Substitutions in a minibinder against a bacterial DUF192 domain-containing protein

Target sequence: MILRNSRTGAALAVRVERASTVLGRTRGLLGRSGLPQGEALLLEPCASIHTLFMRFPIDAVFLSRELLVVRAISALRPWRATRFHRGAAMAVELPEGTLARTGTREGDLLELEV

Starting binder sequence: QFKKEAREYVKANAKAYKEVFGPLLDLSTEEGRANYRRIKNMVDEPPEEGEDPEDYVNDREYRLFLIEIAENQ

Predicted starting complex, target first:
Amino acid sequence: MILRNSRTGAALAVRVERASTVLGRTRGLLGRSGLPQGEALLLEPCASIHTLFMRFPIDAVFLSRELLVVRAISALRPWRATRFHRGAAMAVELPEGTLARTGTREGDLLELEV
Amino acid sequence: QFKKEAREYVKANAKAYKEVFGPLLDLSTEEGRANYRRIKNMVDEPPEEGEDPEDYVNDREYRLFLIEIAENQ
Repeated sequence: MILRNSRTGAALAVRVERASTVLGRTRGLLGRSGLPQGEALLLEPCASIHTLFMRFPIDAVFLSRELLVVRAISALRPWRATRFHRGAAMAVELPEGTLARTGTREGDLLELEV
Repeated sequence: QFKKEAREYVKANAKAYKEVFGPLLDLSTEEGRANYRRIKNMVDEPPEEGEDPEDYVNDREYRLFLIEIAENQ
């Protein structure tokens, strides 16, 4: 799956993993030393994330069911918890710097390409 | 408001939390003891430079639940 910003045309990720089970969403990126450029973890359903036990910062987007960016957080540090985002149906964990590289911001529409 | 939402979230997902985080908080291991000490010694930190305080909430409820896992397994 490829995640792309419809406005800028830039790909946020070219290999998106989906975590849709309670266990998979709870595990998240735990145990990893990093998230490679071009990869992403999509958590669905999800309205809040935390980075407890993580070892590296990430970028994060909270998306509506229609893939509208409800909130975008650059460089979310380890040992943090976000608020619960009203309107978010999913969250995507991305390599640090992805939002800046792609010009992705609140209100943008994203696309998932199979 | 967040405290209530976080409490309800961890309660609803308690089994998954114990399965994922229990091994990381195994007090029979040095890694588990180090993680436990880190969590017990954490205090609510102010936002660091560059962080938007409206993005983050106090993670106290998550930490309290993790402490419970460590101490009761």

Every structure and change in binding described here is a computed prediction, not a measurement.

How would you characterise changing binder isoleucine 39 to histidine and aspartate 55 to tyrosine? Predicted binding suffers greatly. Ile39, in helix 2, lay against target Phe53 and Trp79, while Asp55, in helix 3, formed a salt bridge with target Arg71. The variant cannot be placed reliably, so its contacts are unknown.

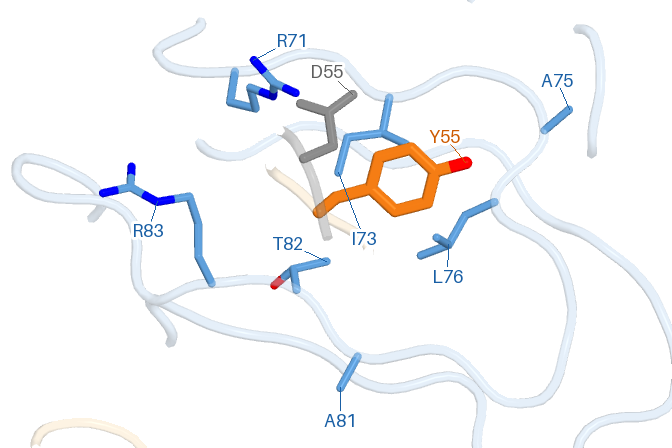
Aspartate 55 to tyrosine near target Arg71, Ile73 and Arg83, with the old side chain gray, the new one orange and target residues blue. In every panel, a dashed line is a polar contact in that particular model; the description keeps to bonds found in a majority of the models.

Does isoleucine 39 to histidine alone make the association less stable? Yes, the modelled association is less stable. Histidine leaves target Phe53 and only grazes Trp79, probably a poor polar substitute between these aromatic rings. The drop is smaller than before, suggesting that Tyr55 added harm.

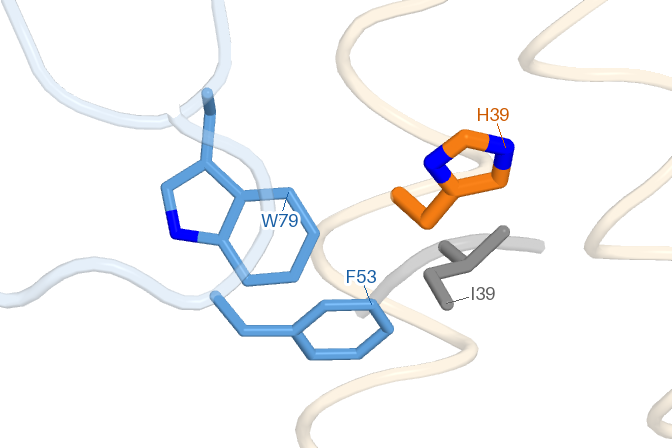
Isoleucine 39 to histidine beside target Phe53 and Trp79.

What does valine 20 to lysine, in binder helix 1, do to binding? It sharply weakens predicted binding. Lysine still touches target Thr26 and Arg27, but binder Ala16 and Tyr17 lose Thr26. A long, positive side chain may sit badly beside the arginine.

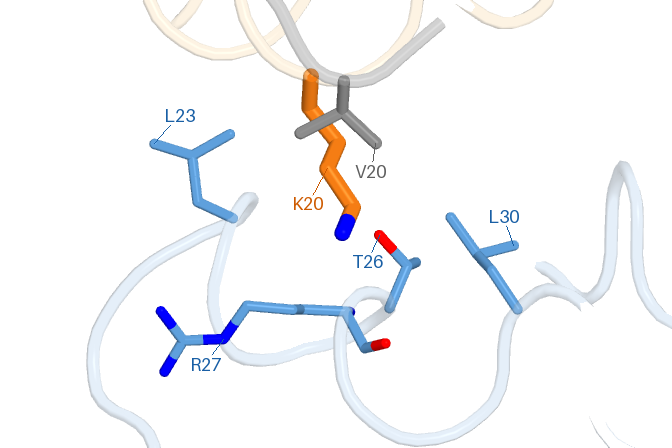
Valine 20 to lysine beside target Thr26 and Arg27.

Might phenylalanine 21 to valine make this a weaker binder? Yes, it is predicted to be weaker. The ring, on helix 1, spanned target Thr26, Leu30, His50 and Phe53. Valine reaches only Phe53 and seems too small for this largely nonpolar patch.

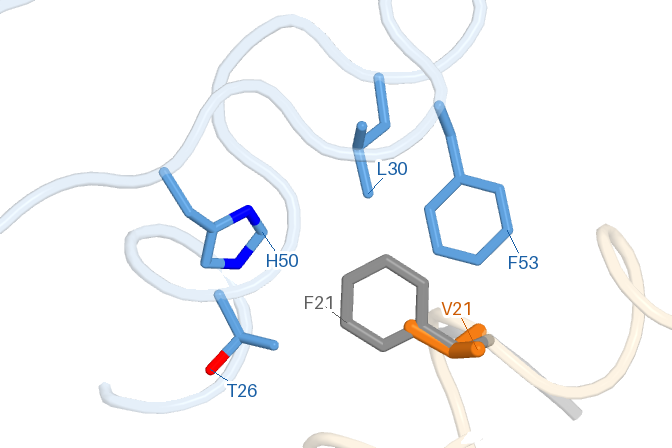
Phenylalanine 21 to valine among target Thr26, Leu30, His50 and Phe53.

What is the effect of glutamate 54 to glutamine, in binder helix 3? Predicted binding improves, and the variant becomes the incumbent. The backbone hydrogen bond from position 54 to target Arg83 gives way to a light touch. However, binder Asp55 gains a salt bridge with Arg83, Asn58 bonds to the backbone of target Thr82, and Phe21 reaches target Leu52. The benefit may come from this resettling.

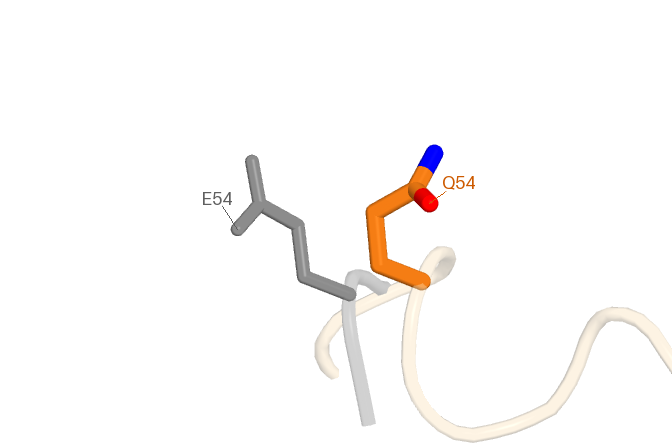
Glutamate 54 to glutamine, with no target residue near enough to draw.

Does aspartate 59 to tyrosine, also in helix 3, destabilise the association? No, the computed association is more stable, and Tyr59 joins Gln54 in the incumbent. Aspartate formed a salt bridge with target Arg80 and a hydrogen bond to the backbone of Ala81. Tyrosine rests against both, while binder Glu48 picks up a salt bridge to Arg80. The ring plausibly adds packing while another acid meets the charge.

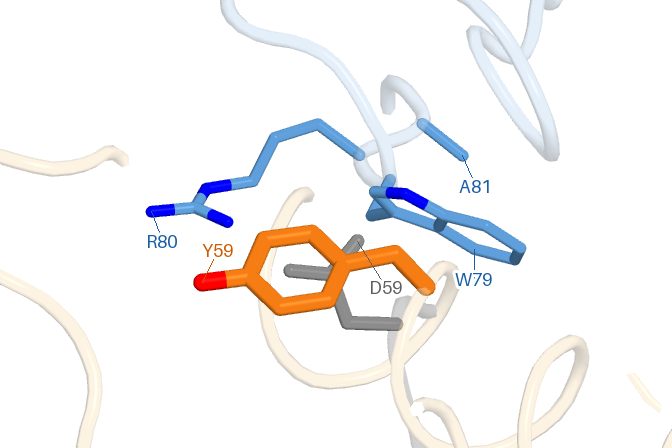
Aspartate 59 to tyrosine beside target Trp79, Arg80 and Ala81.

What happens with tyrosine 17 to phenylalanine, in binder helix 1? Predicted binding weakens greatly. Both rings touch target Thr26, and the tyrosine's original hydrogen bond to target His50 disappeared in round five. Binder Asp52 and Gln54 lose target Arg83, but the local contacts do not explain why the hydroxyl matters.

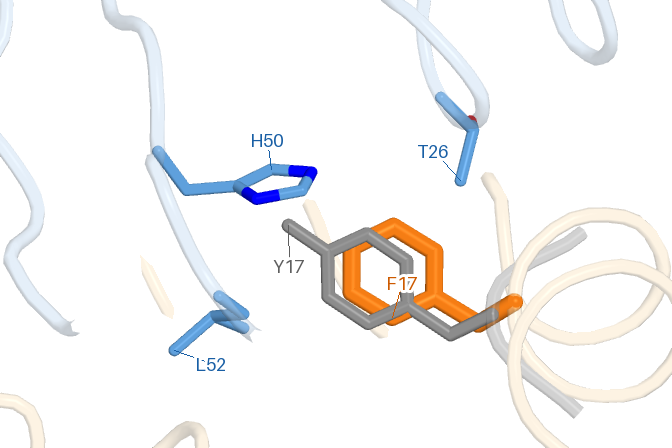
Tyrosine 17 to phenylalanine near target Thr26, His50 and Leu52.

Could glutamate 5 to valine with aspartate 55 to tyrosine make a weaker binder? Yes, a far weaker one is expected. Valine, in helix 1, keeps the contact with target Phe84. Tyr55 lies against target Arg71 and His85 but cannot form a salt bridge. Losing that charge pair may hurt, though this round cannot separate the substitutions.

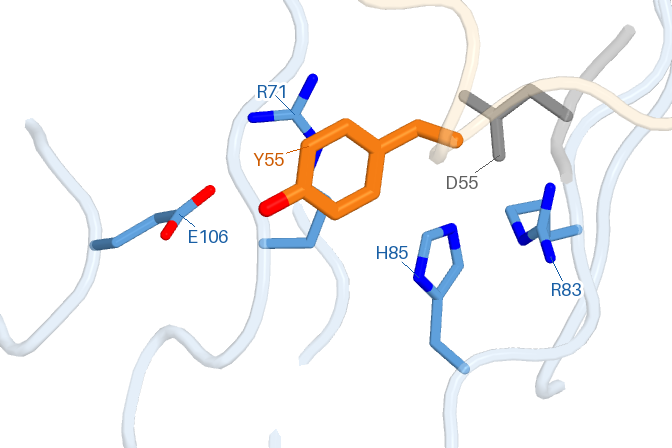
Aspartate 55 to tyrosine near target Arg71, Arg83 and His85, with the old binder laid onto the new pose.

How would you describe the effect of valine 57 to alanine, in binder helix 3? Predicted binding suffers. Neither the incumbent's valine nor the alanine holds a lasting contact with the target. Binder Arg63 loses its hydrogen bond to the backbone of target Trp79, so the effect may be indirect.

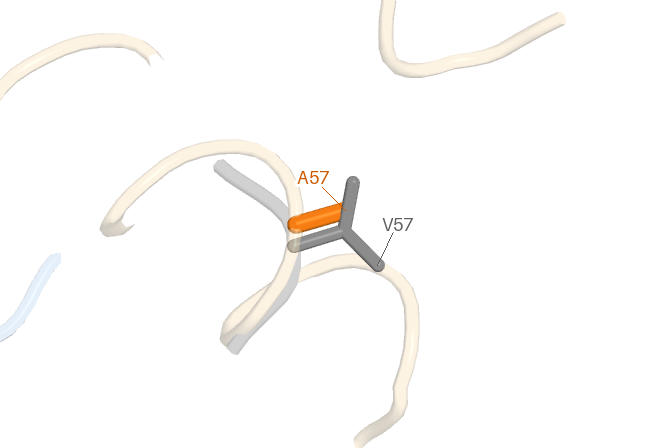
Valine 57 to alanine, with no target residue near enough to draw.

Do asparagine 58 to leucine and tyrosine 62 to isoleucine, both in helix 3, make the association less stable? Yes, much less stable in the prediction. Leu58 keeps target Phe84 but loses Thr82, including the backbone hydrogen bond. Tyr62 covered target Leu52 and Ala81, whereas isoleucine only brushes Leu52. Either loss could be responsible.

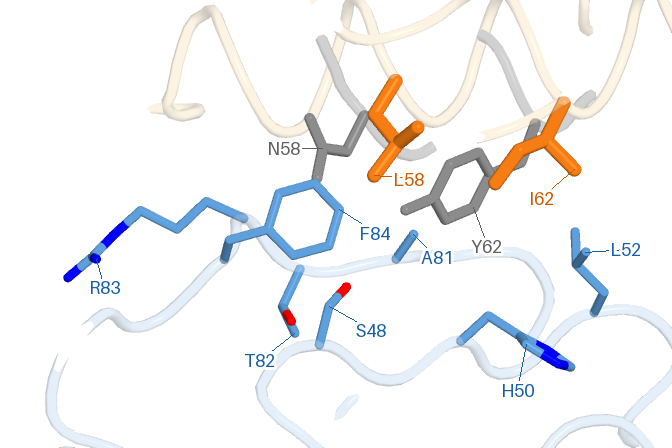
Asparagine 58 to leucine and tyrosine 62 to isoleucine near target Leu52, Ala81, Thr82 and Phe84.

What does methionine 42 to phenylalanine, in binder helix 2, do to binding? It markedly weakens modelled binding. Methionine lay against target Trp79, while phenylalanine finds no stable partner. A flexible chain may fit against the tryptophan where a rigid ring cannot.

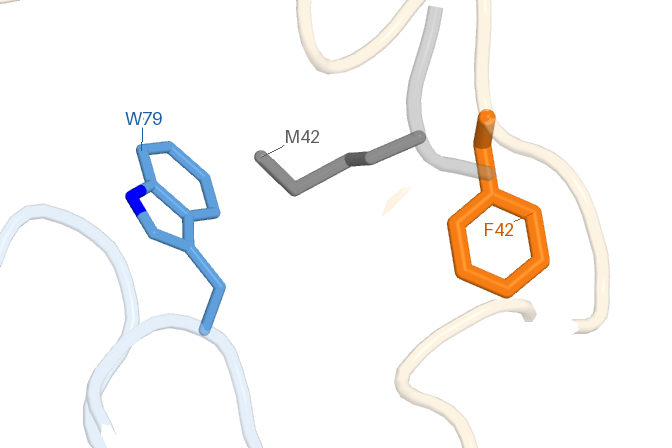
Methionine 42 to phenylalanine beside target Trp79.

I wonder, does glutamate 5 to histidine make this a weaker binder? Yes, it is predicted to be far weaker. Both residues touch target Phe84, so that contact offers no explanation. Farther along helix 1, binder Phe21 loses target Leu52 and binder Leu24 loses target Leu30, hinting that the helix shifts.

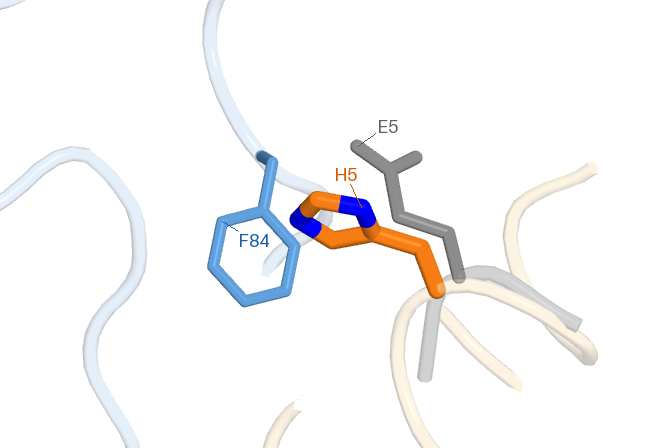
Glutamate 5 to histidine beside target Phe84.

How does the binder fare with glutamate 19 to leucine and phenylalanine 21 to arginine? Predicted binding suffers severely, and no dependable pose emerges. Glu19 touched target Leu23, and Phe21 sat among target Thr26, His50, Leu52 and Phe53. Burying a charge in the ring's place is the likelier problem, but neither substitution is tested alone.

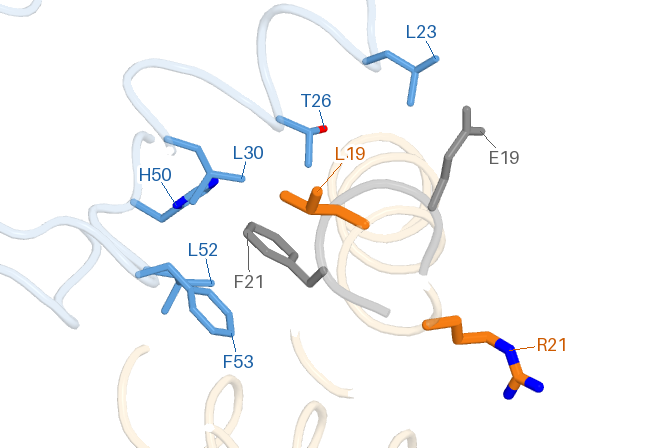
Phenylalanine 21 to arginine and glutamate 19 to leucine near target Leu23, Thr26, His50 and Phe53, with the variant laid onto the earlier design's pose.

Does aspartate 52 to methionine, in the binder loop before helix 3, destabilise the association? Yes, computed stability falls. The salt bridge with target Arg83 goes, methionine gains no lasting contact, and neighbouring binder Glu51 loses its bridge to target Arg80. This arginine-rich edge appears to prefer acids in the loop.

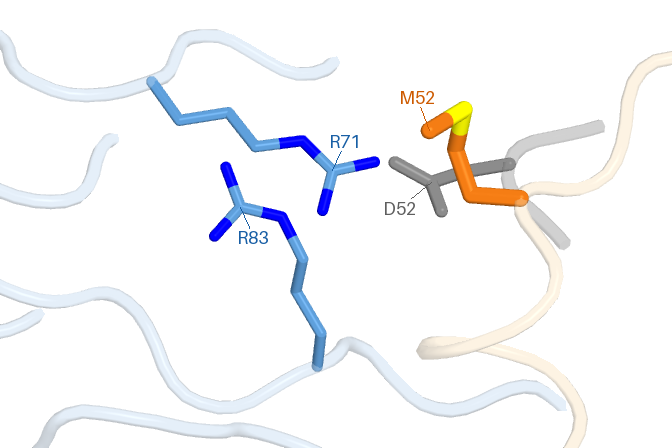
Aspartate 52 to methionine near target Arg71 and Arg83.

What does leucine 24 to methionine, in binder helix 1, do? It greatly weakens predicted binding. Both side chains meet target Leu30 and Phe53, though binder Tyr62 loses target Leu52. Leucine's branched shape may fit better, but the contacts leave the size of the drop unexplained.

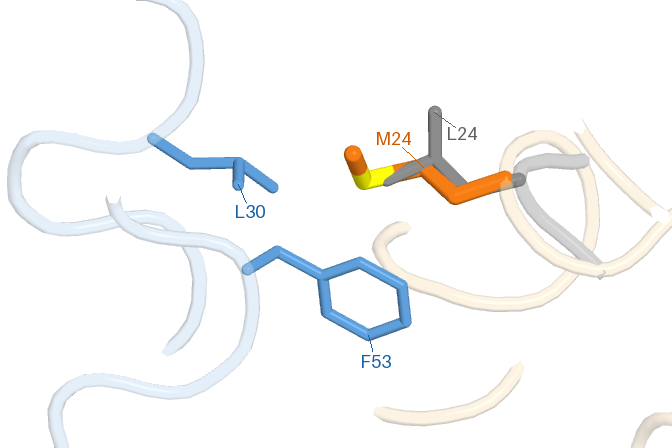
Leucine 24 to methionine beside target Leu30 and Phe53.

Might asparagine 58 to methionine with tyrosine 62 to leucine make a weaker binder? No, it is predicted to be stronger, and it becomes the incumbent. Met58 gives up the hydrogen bond but lies across target Ala81, Thr82 and Phe84. Leu62 keeps target Leu52 while releasing Ala81. Compared with round ten, this suggests that reach and shape matter beyond being nonpolar, though neither substitution can be credited alone.

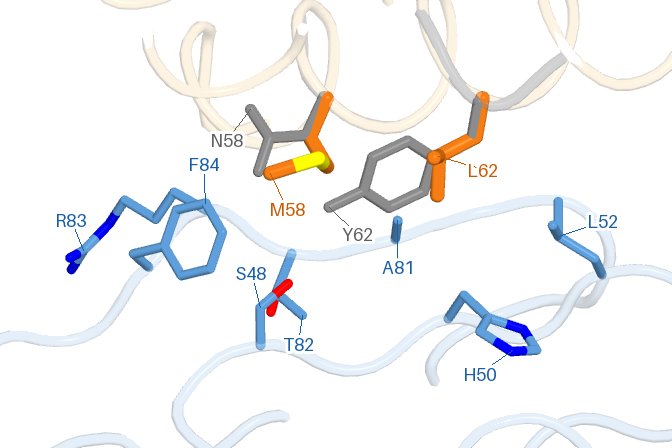
Asparagine 58 to methionine and tyrosine 62 to leucine near target Leu52, Ala81, Thr82 and Phe84.

Which design is best overall? The one carrying Gln54, Met58, Tyr59 and Leu62, which has a confidently modelled interface and is predicted to bind far better than the start.

Its sequence: QFKKEAREYVKANAKAYKEVFGPLLDLSTEEGRANYRRIKNMVDEPPEEGEDPQDYVMYRELRLFLIEIAENQ

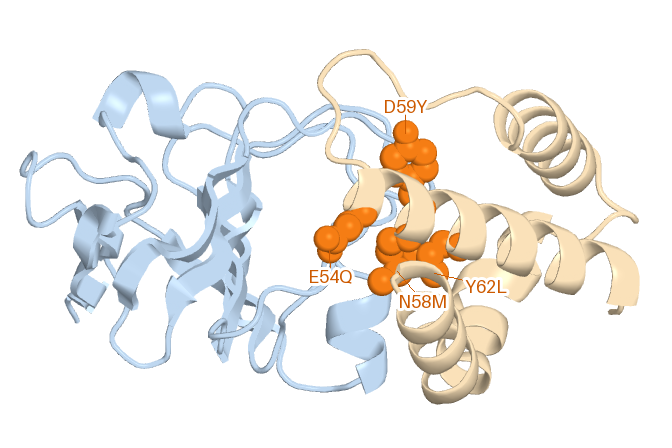
The whole final complex, with the target pale blue, the binder pale orange and side chains that differ from the start as orange spheres.

What does this target want from a binder? The predictions favor well-fitted nonpolar side chains over target Thr26, Leu30, Leu52, Phe53 and Trp79: a compact valine at binder position 20, a large ring at 21, leucine at 24, isoleucine at 39 and flexible methionine at 42. Along helix 3, they favor neutral Gln54, Tyr59 against target Arg80, and the pair Met58 and Leu62 covering target Leu52, Ala81, Thr82 and Phe84. They also favor acids at binder positions 48, 51, 52 and 55 facing the target's arginines, with the most direct evidence at 52.

The predictions argue against putting charged or polar groups into the nonpolar patch, shrinking Phe21 or replacing Asp52 with a nonpolar residue. They also favor keeping binder Glu5, Tyr17 and Val57, for reasons the contacts leave unclear. Even mild substitutions that keep the same partners can carry a large predicted cost.